The target is the large ribosomal subunit protein eL38 from Dikarya, or possibly one domain of it: MAREIKDIKEFVELARRSDIKSAVVKVNKKINANGKKFKQTKFKVRGSRYQYTLVVNDAAKAKKLQQSLPPTLEIKNL

The starting design is a 78-residue minibinder: SNNSSDFYTMAEVRKMARKYAKLFLKEKARGDDFYKDDARDFREDPIEAFEQVAAVNGVSEADRQVLNDFLAFLDKNA

In silico complex, binder last:
């Protein structure tokens, strides 16, 4: 079962749950309609029932988010 | 920034496809359906990266065959 989370704060709080042991971080290189390059970062965590995904299109916000994740969380860079 | 790391190369597309094929099999072997939640990303990310290479540099028939073989692998193992 998959769910998308759109709010960074909500995702950080979700990642504190005891059933969340690891996060997958995946960075994709993107080009917008104006030809401008950017990096899209997806954060995925699995609970006992659902997988949760947050999509961040701002590299600085993605870096800050990863630093805010619980220190006990195993980070797997895909 | 305009360095070469801002765009995919065909070498990066090949590496992504090999990595995602291994991850697909690993996730499927877990015995639950979570791998299906990731299947769109495993498929769409290499396609998008390939299309970026094609638009920026062009691709050979051999390059296209690499992508087509990967997609056929995913379809066969879905």
């Amino acid at each position: 079962m998959a769910r998308e989370i759109k709010d960074i704060k909500e995702f950080v709080e979700l990642a504190r749950r005891s059933d969340i042991k690891s996060a997958v971080v995946k960075v994709n290189k993107k080009i917008n309609a104006n030809g401008k390059k950017f990096k899209q970062t997806k954060f995925k965590v699995r609970g006992s029932r659902y997988q949760y995904t947050l999509v961040v299109n701002d590299a600085a916000k993605a870096k800050k988010l990863q630093q805010s994740l619980p220190p006990t969380l195993e980070i797997k860079n895909l | 920034s305009n360095n070469s790391s801002d765009f995919y190369t065909m070498a990066e597309v090949r590496k992504m496809a090999r990595k995602y094929a291994k991850l697909f099999l690993k996730e499927k072997a877990r015995g639950d359906d979570f791998y299906k939640d990731d299947a769109r990303d495993f498929r769409e990310d290499p396609i998008e990266a390939f299309e970026q290479v094609a638009a920026v540099n062009g691709v050979s028939e051999a390059d296209r065959q690499v992508l087509n073989d990967f997609l056929a692998f995913l379809d066969k193992n879905a």

The site lies mostly on the target's strands and is rich in positive charge, with Lys26, Lys29, Lys30, Lys42, Lys44 and Arg46 all meeting acidic binder side chains. Target Ile31 and Leu78 offer nonpolar surface. The binder covers this face with two helices and an N-terminal loop, which hydrogen-bonds to the backbone of target Lys29.

All structures and binding outcomes here are computed, and none has been checked by experiment. Each trial is compared with the reference, the best design up to that point.

## Trial 1: F7E+D38I

F7E+D38I is predicted to impair binding and is dropped. Binder Glu7 gains a salt bridge to target Lys37 but loses the phenylalanine's contact with Ile31. Binder Ile38 gives up the aspartate's salt bridges to target Lys44 and Arg46 and its hydrogen bond to Gln51, and the pose shifts. Those losses are a plausible cause, though neither substitution is tested alone.

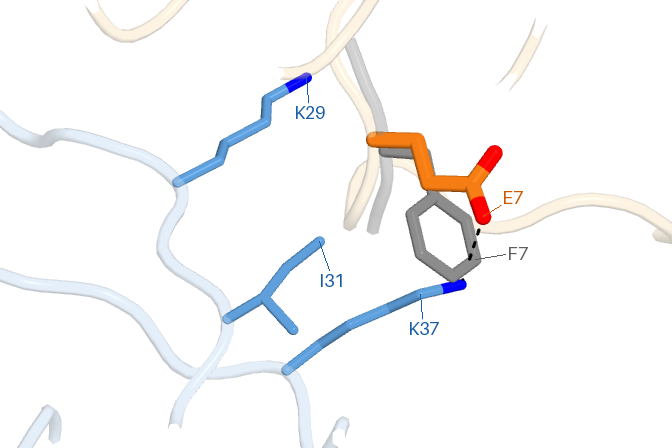
F7E beside target Lys29, Ile31 and Lys37, with the old side chain gray, the new one orange and target residues blue. In every panel, a dashed line is a polar contact in that particular model; the text goes by what most predictions agree on, which may be fewer bonds.

## Trial 2: Y8D

With Y8D, the design is far less likely to bind, by the model, so Tyr8 stays. This loop tyrosine lies against target Lys29 and hydrogen-bonds to its backbone, whereas the aspartate variant cannot be placed reliably on the target. A nearby lysine is apparently not enough to make an acid welcome.

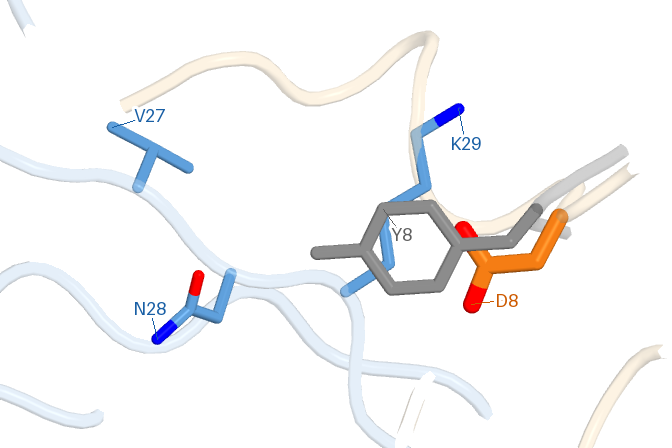
Y8D laid onto the earlier design's pose, with target Val27, Asn28 and Lys29.

## Trial 3: L23F

L23F is expected to enhance affinity and becomes the reference. In the binder's first helix, Leu23 reaches only target Leu78, while Phe23 also reaches Val24, probably covering this nonpolar patch more fully. Salt bridges also appear from binder Glu27 to target Lys76 and from binder Asp32 to target Arg46.

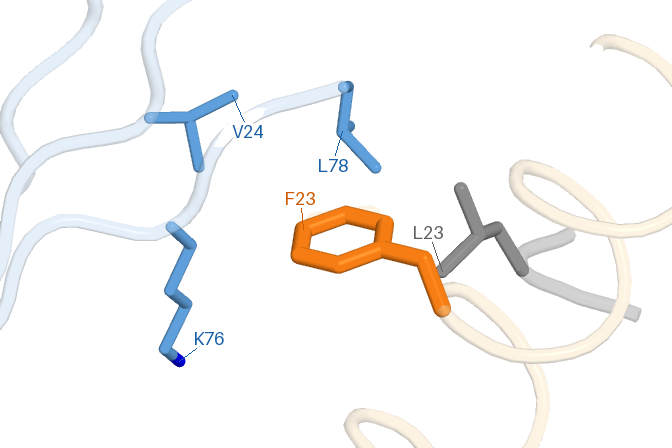
L23F with target Val24, Lys76 and Leu78.

## Trial 4: F7A

F7A is predicted to improve binding and is carried forward. Binder Phe7 has a backbone hydrogen bond to target Lys29 and rests against Lys37, whereas Ala7 only grazes them. The ring is evidently dispensable, but the contacts do not explain the gain.

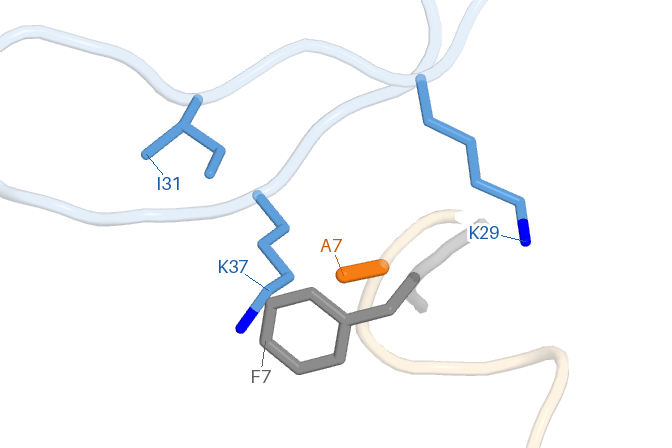
F7A near target Lys29, Ile31 and Lys37.

## Trial 5: K19F

K19F is expected to reduce affinity sharply and is discarded. From the first helix, binder Lys19 hydrogen-bonds to the backbone of target Asn77 and lies along Leu78. Phe19 finds no lasting partner. Lysine's flexible chain and charged tip probably suit the target's C-terminal end better than a ring that cannot donate that bond.

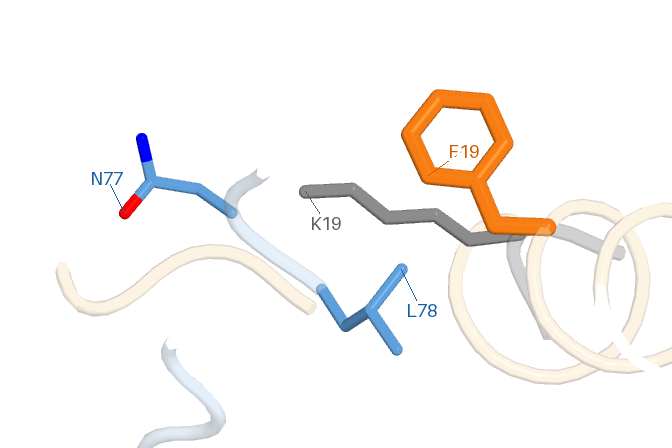
K19F beside target Asn77 and Leu78.

## Trial 6: F34E+P46M

By the model, F34E+P46M makes binding more likely, and both substitutions enter the reference. In the binder's second helix, Glu34 retains contact with target Arg46 and adds a hydrogen bond to the backbone of Gln51. Binder position 46 makes no consistent contact as either residue, although neighboring Asp45 gains salt bridges to target Lys30 and Lys42. Removing a proline may relax the helix, but the credit cannot be divided.

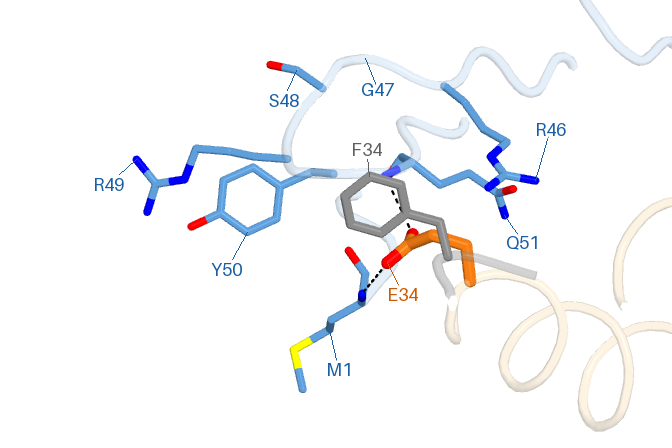
F34E among target residues including Arg46, Tyr50 and Gln51.

## Trial 7: Y8Q+E34L

Y8Q+E34L leaves predicted binding about the same, and the reference stands. Binder Gln8 loses the tyrosine's hydrogen bonds to target Asn28 and Lys29. Binder Leu34 loses the bond to target Gln51 but nestles against Met1, Arg46, Arg49 and Tyr50. Broader packing may offset the lost bonds, or both substitutions may matter little.

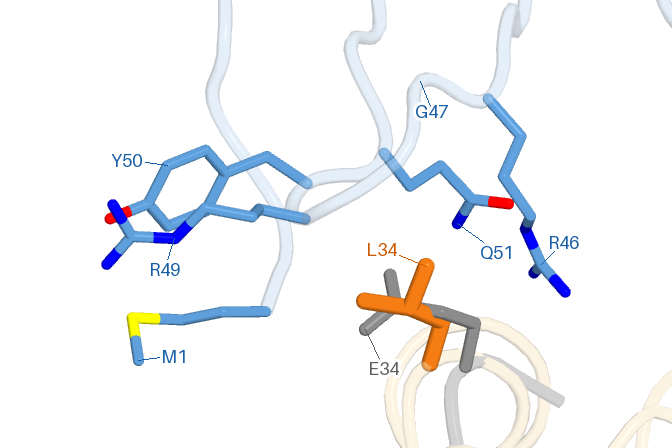
E34L with target Met1, Arg46, Arg49, Tyr50 and Gln51.

## Trial 8: E12D+F42E

E12D+F42E is predicted to impair binding severely, and neither is kept. Binder Asp12 preserves the salt bridge to target Lys29. In the second helix, Glu42 replaces the phenylalanine's packing against target Lys26 and Leu78 with a salt bridge to Lys26, while binder Lys19 and Tyr20 also lose packing there. Disruption of this cluster is the likelier cause, though E12D may contribute.

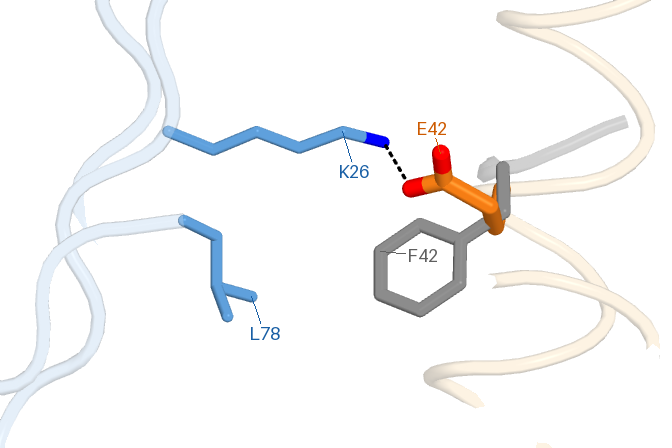
F42E next to target Lys26 and Leu78.

## Trial 9: E34F+D38Y

E34F+D38Y is expected to enhance affinity, giving a new reference. The restored binder Phe34 trades a hydrogen bond for packing across target Arg46, Arg49, Tyr50 and Gln51. Binder Tyr38 gives up a salt bridge to target Lys44 and a hydrogen bond to Gln51, instead lying against both and Val24. The pair may benefit from the carbon-rich stems of lysine and arginine, which make good surfaces for aromatic rings.

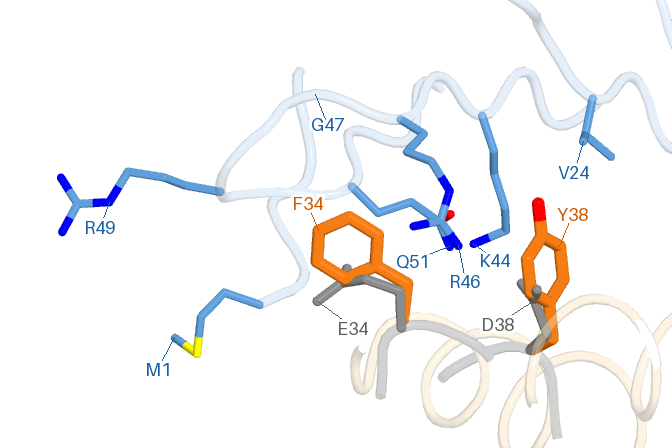
E34F+D38Y with target residues including Val24, Lys44, Arg46 and Gln51.

## Trial 10: N57H

Predicted affinity is essentially unchanged by N57H, which is not adopted. Neither side chain at this second-helix position engages the target consistently. Elsewhere, backbone hydrogen bonds from binder Ser5 and Ala7 to target Lys29 disappear without evident cost.

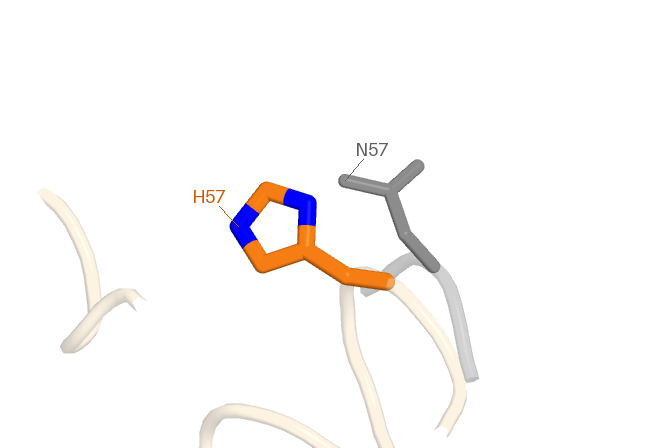
N57H, with no target residue near enough to draw.

## Trial 11: A7P

A7P is about as likely to bind as the reference, by the model, and is set aside. Proline has no amide hydrogen, and the backbone bond from binder position 7 to target Lys29 is lost. Binder Asp6 forms one instead, suggesting that the loop can adjust.

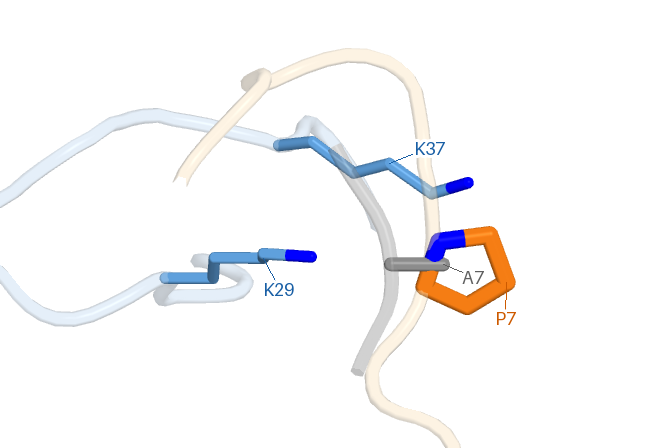
A7P beside target Lys29 and Lys37.

## Trial 12: A7T

A7T makes no appreciable difference to expected affinity, so Ala7 remains. Binder Thr7 keeps the backbone hydrogen bond to target Lys29 and adds contact with Lys37, which seems to be worth little.

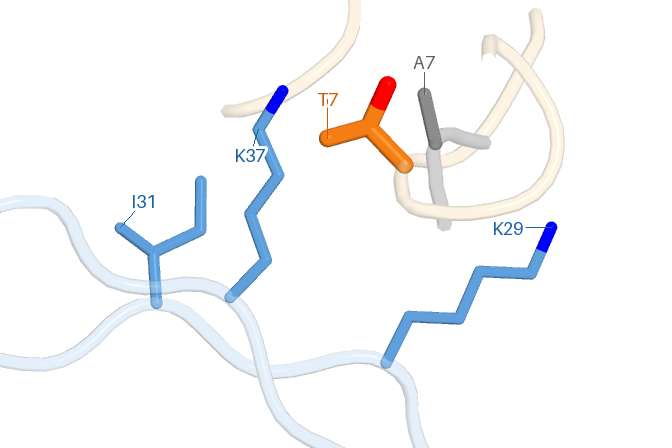
A7T with target Lys29, Ile31 and Lys37.

## Trial 13: Y8G

With Y8G, predicted binding holds level, and the reference is retained. Binder Gly8 loses the tyrosine's hold on target Lys29 and only brushes Ile31. The loop finds other backbone bonds, from binder Ser1 and Asn3 to target Lys29 and from binder Asn2 to target Lys39. Tyrosine is thus replaceable here, so the Y8D result may reflect aspartate itself or that earlier design.

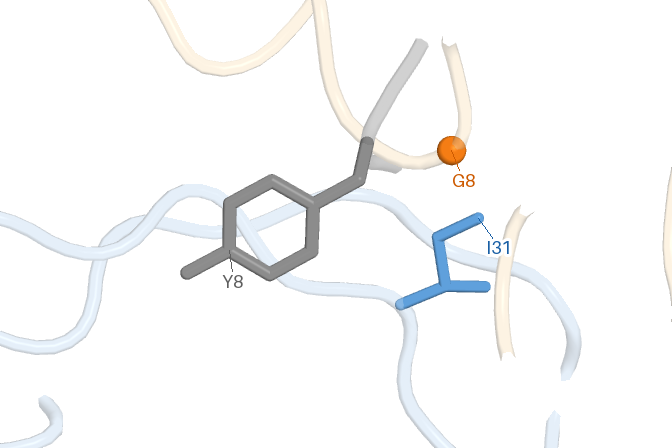
Y8G near target Ile31, with the old binder laid onto the new pose.

## Trial 14: Y20F+R30A

Y20F+R30A, both in the first helix, is expected to reduce affinity and is dropped. Lacking the hydroxyl, binder Phe20 loses its hydrogen bond to target Lys26, though it touches Lys26 and Leu78. Binder Ala30 removes a positive charge near target Arg46 and Lys76, but also most of the packing against Arg46. Either loss could outweigh any relief from repulsion.

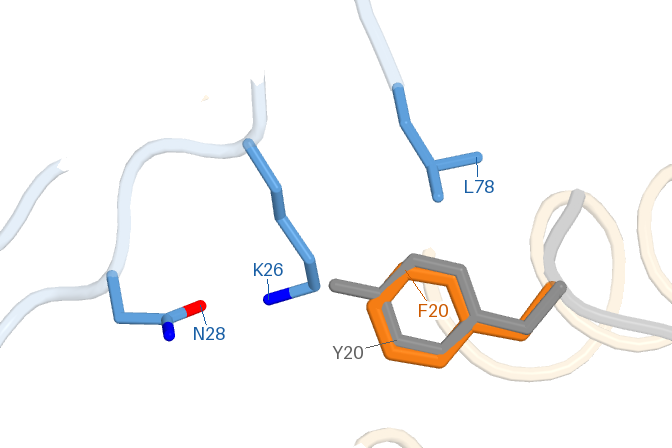
Y20F with target Lys26, Asn28 and Leu78.

## Trial 15: A7Q+F42L

The model makes A7Q+F42L less likely to bind, and it is not kept. Binder Gln7 retains the backbone bond to target Lys29 and adds a hydrogen bond to Lys37. Binder Leu42 still meets target Lys26 but no longer reaches Leu78. Both replacements of Phe42 lose that contact, which suggests the ring matters, although neither is tested alone.

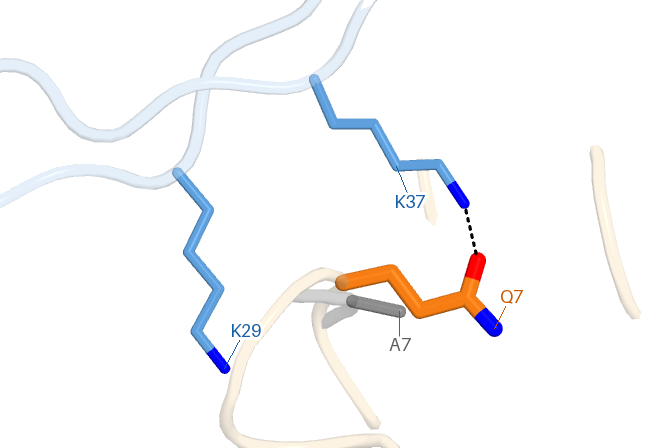
A7Q beside target Lys29 and Lys37.

## Trial 16: S5Q+A7Y

S5Q+A7Y is predicted neither to improve nor to impair binding, and the reference stands. Both loop positions keep their backbone bonds to target Lys29, and binder Tyr7 leans on target Lys37. Since a large ring is tolerated here, small size alone is unlikely to explain the F7A result.

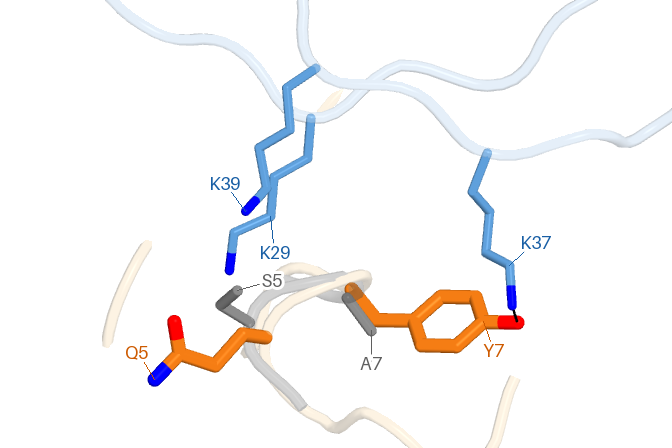
S5Q+A7Y with target Lys29, Lys37 and Lys39.

## Trial 17: E48R

Expected affinity stays about the same with E48R, which is not adopted. In the second helix, binder Glu48 forms a salt bridge with target Lys30, whereas Arg48 rests against that lysine despite their shared charge. Tolerance of this reversal suggests that the bridge contributes little.

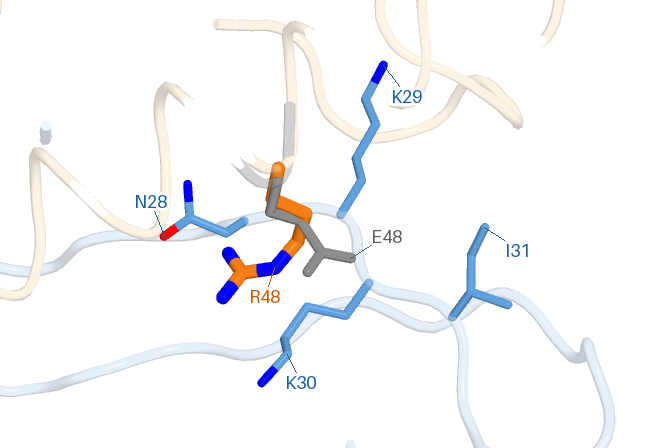
E48R with target Asn28, Lys29, Lys30 and Ile31.

## The final design and what the target wants

The best design overall comes from trial 9: SNNSSDAYTMAEVRKMARKYAKFFLKEKARGDDFYKDYARDFREDMIEAFEQVAAVNGVSEADRQVLNDFLAFLDKNA

It carries F7A+L23F+D38Y+P46M, with position 34 back at phenylalanine. It is predicted to bind far better than the starting design, and its interface is modelled with confidence.

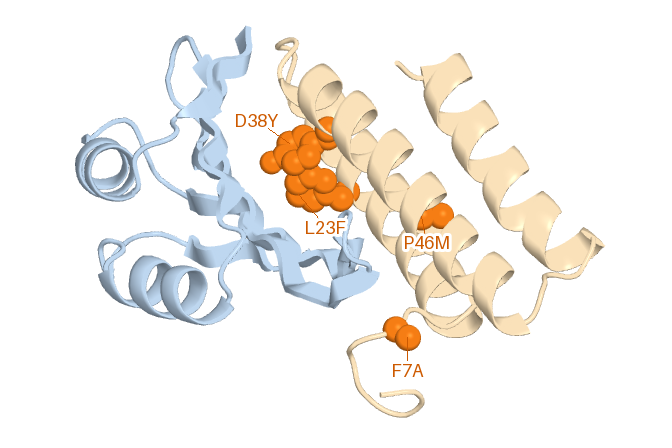
The final complex, with the target pale blue, the binder pale orange and side chains that differ from the start as orange spheres.

The predictions favor aromatic packing surrounded by polar contacts. Binder Phe23, against target Val24 and Leu78, has the most direct support. Evidence for the binder's other rings comes from paired substitutions: Tyr38 over target Val24 and Lys44, Phe42 across Lys26 and Leu78, and Tyr20 hydrogen-bonded to Lys26. Binder Phe34 covers target Arg46, though designs with glutamate or leucine there also fare well. At binder position 19, lysine is strongly favored over phenylalanine.

Binder Glu12, Glu27, Asp32, Asp37, Asp41 and Asp45 complement the target's positive charge, though their individual worth is not isolated. The N-terminal loop holds target Lys29 largely through backbone bonds and accepts varied side chains, and binder positions 48 and 57 tolerate the substitutions tried. Met46 is retained without a direct interface role.

The predictions argue against aspartate at binder position 8 and, less certainly, against isoleucine at 38, replacing Phe42, or trimming Tyr20 and Arg30 together. Even on this very basic target, they give no reason to trade the packing around its Val24, Lys26 and Leu78 for another salt bridge.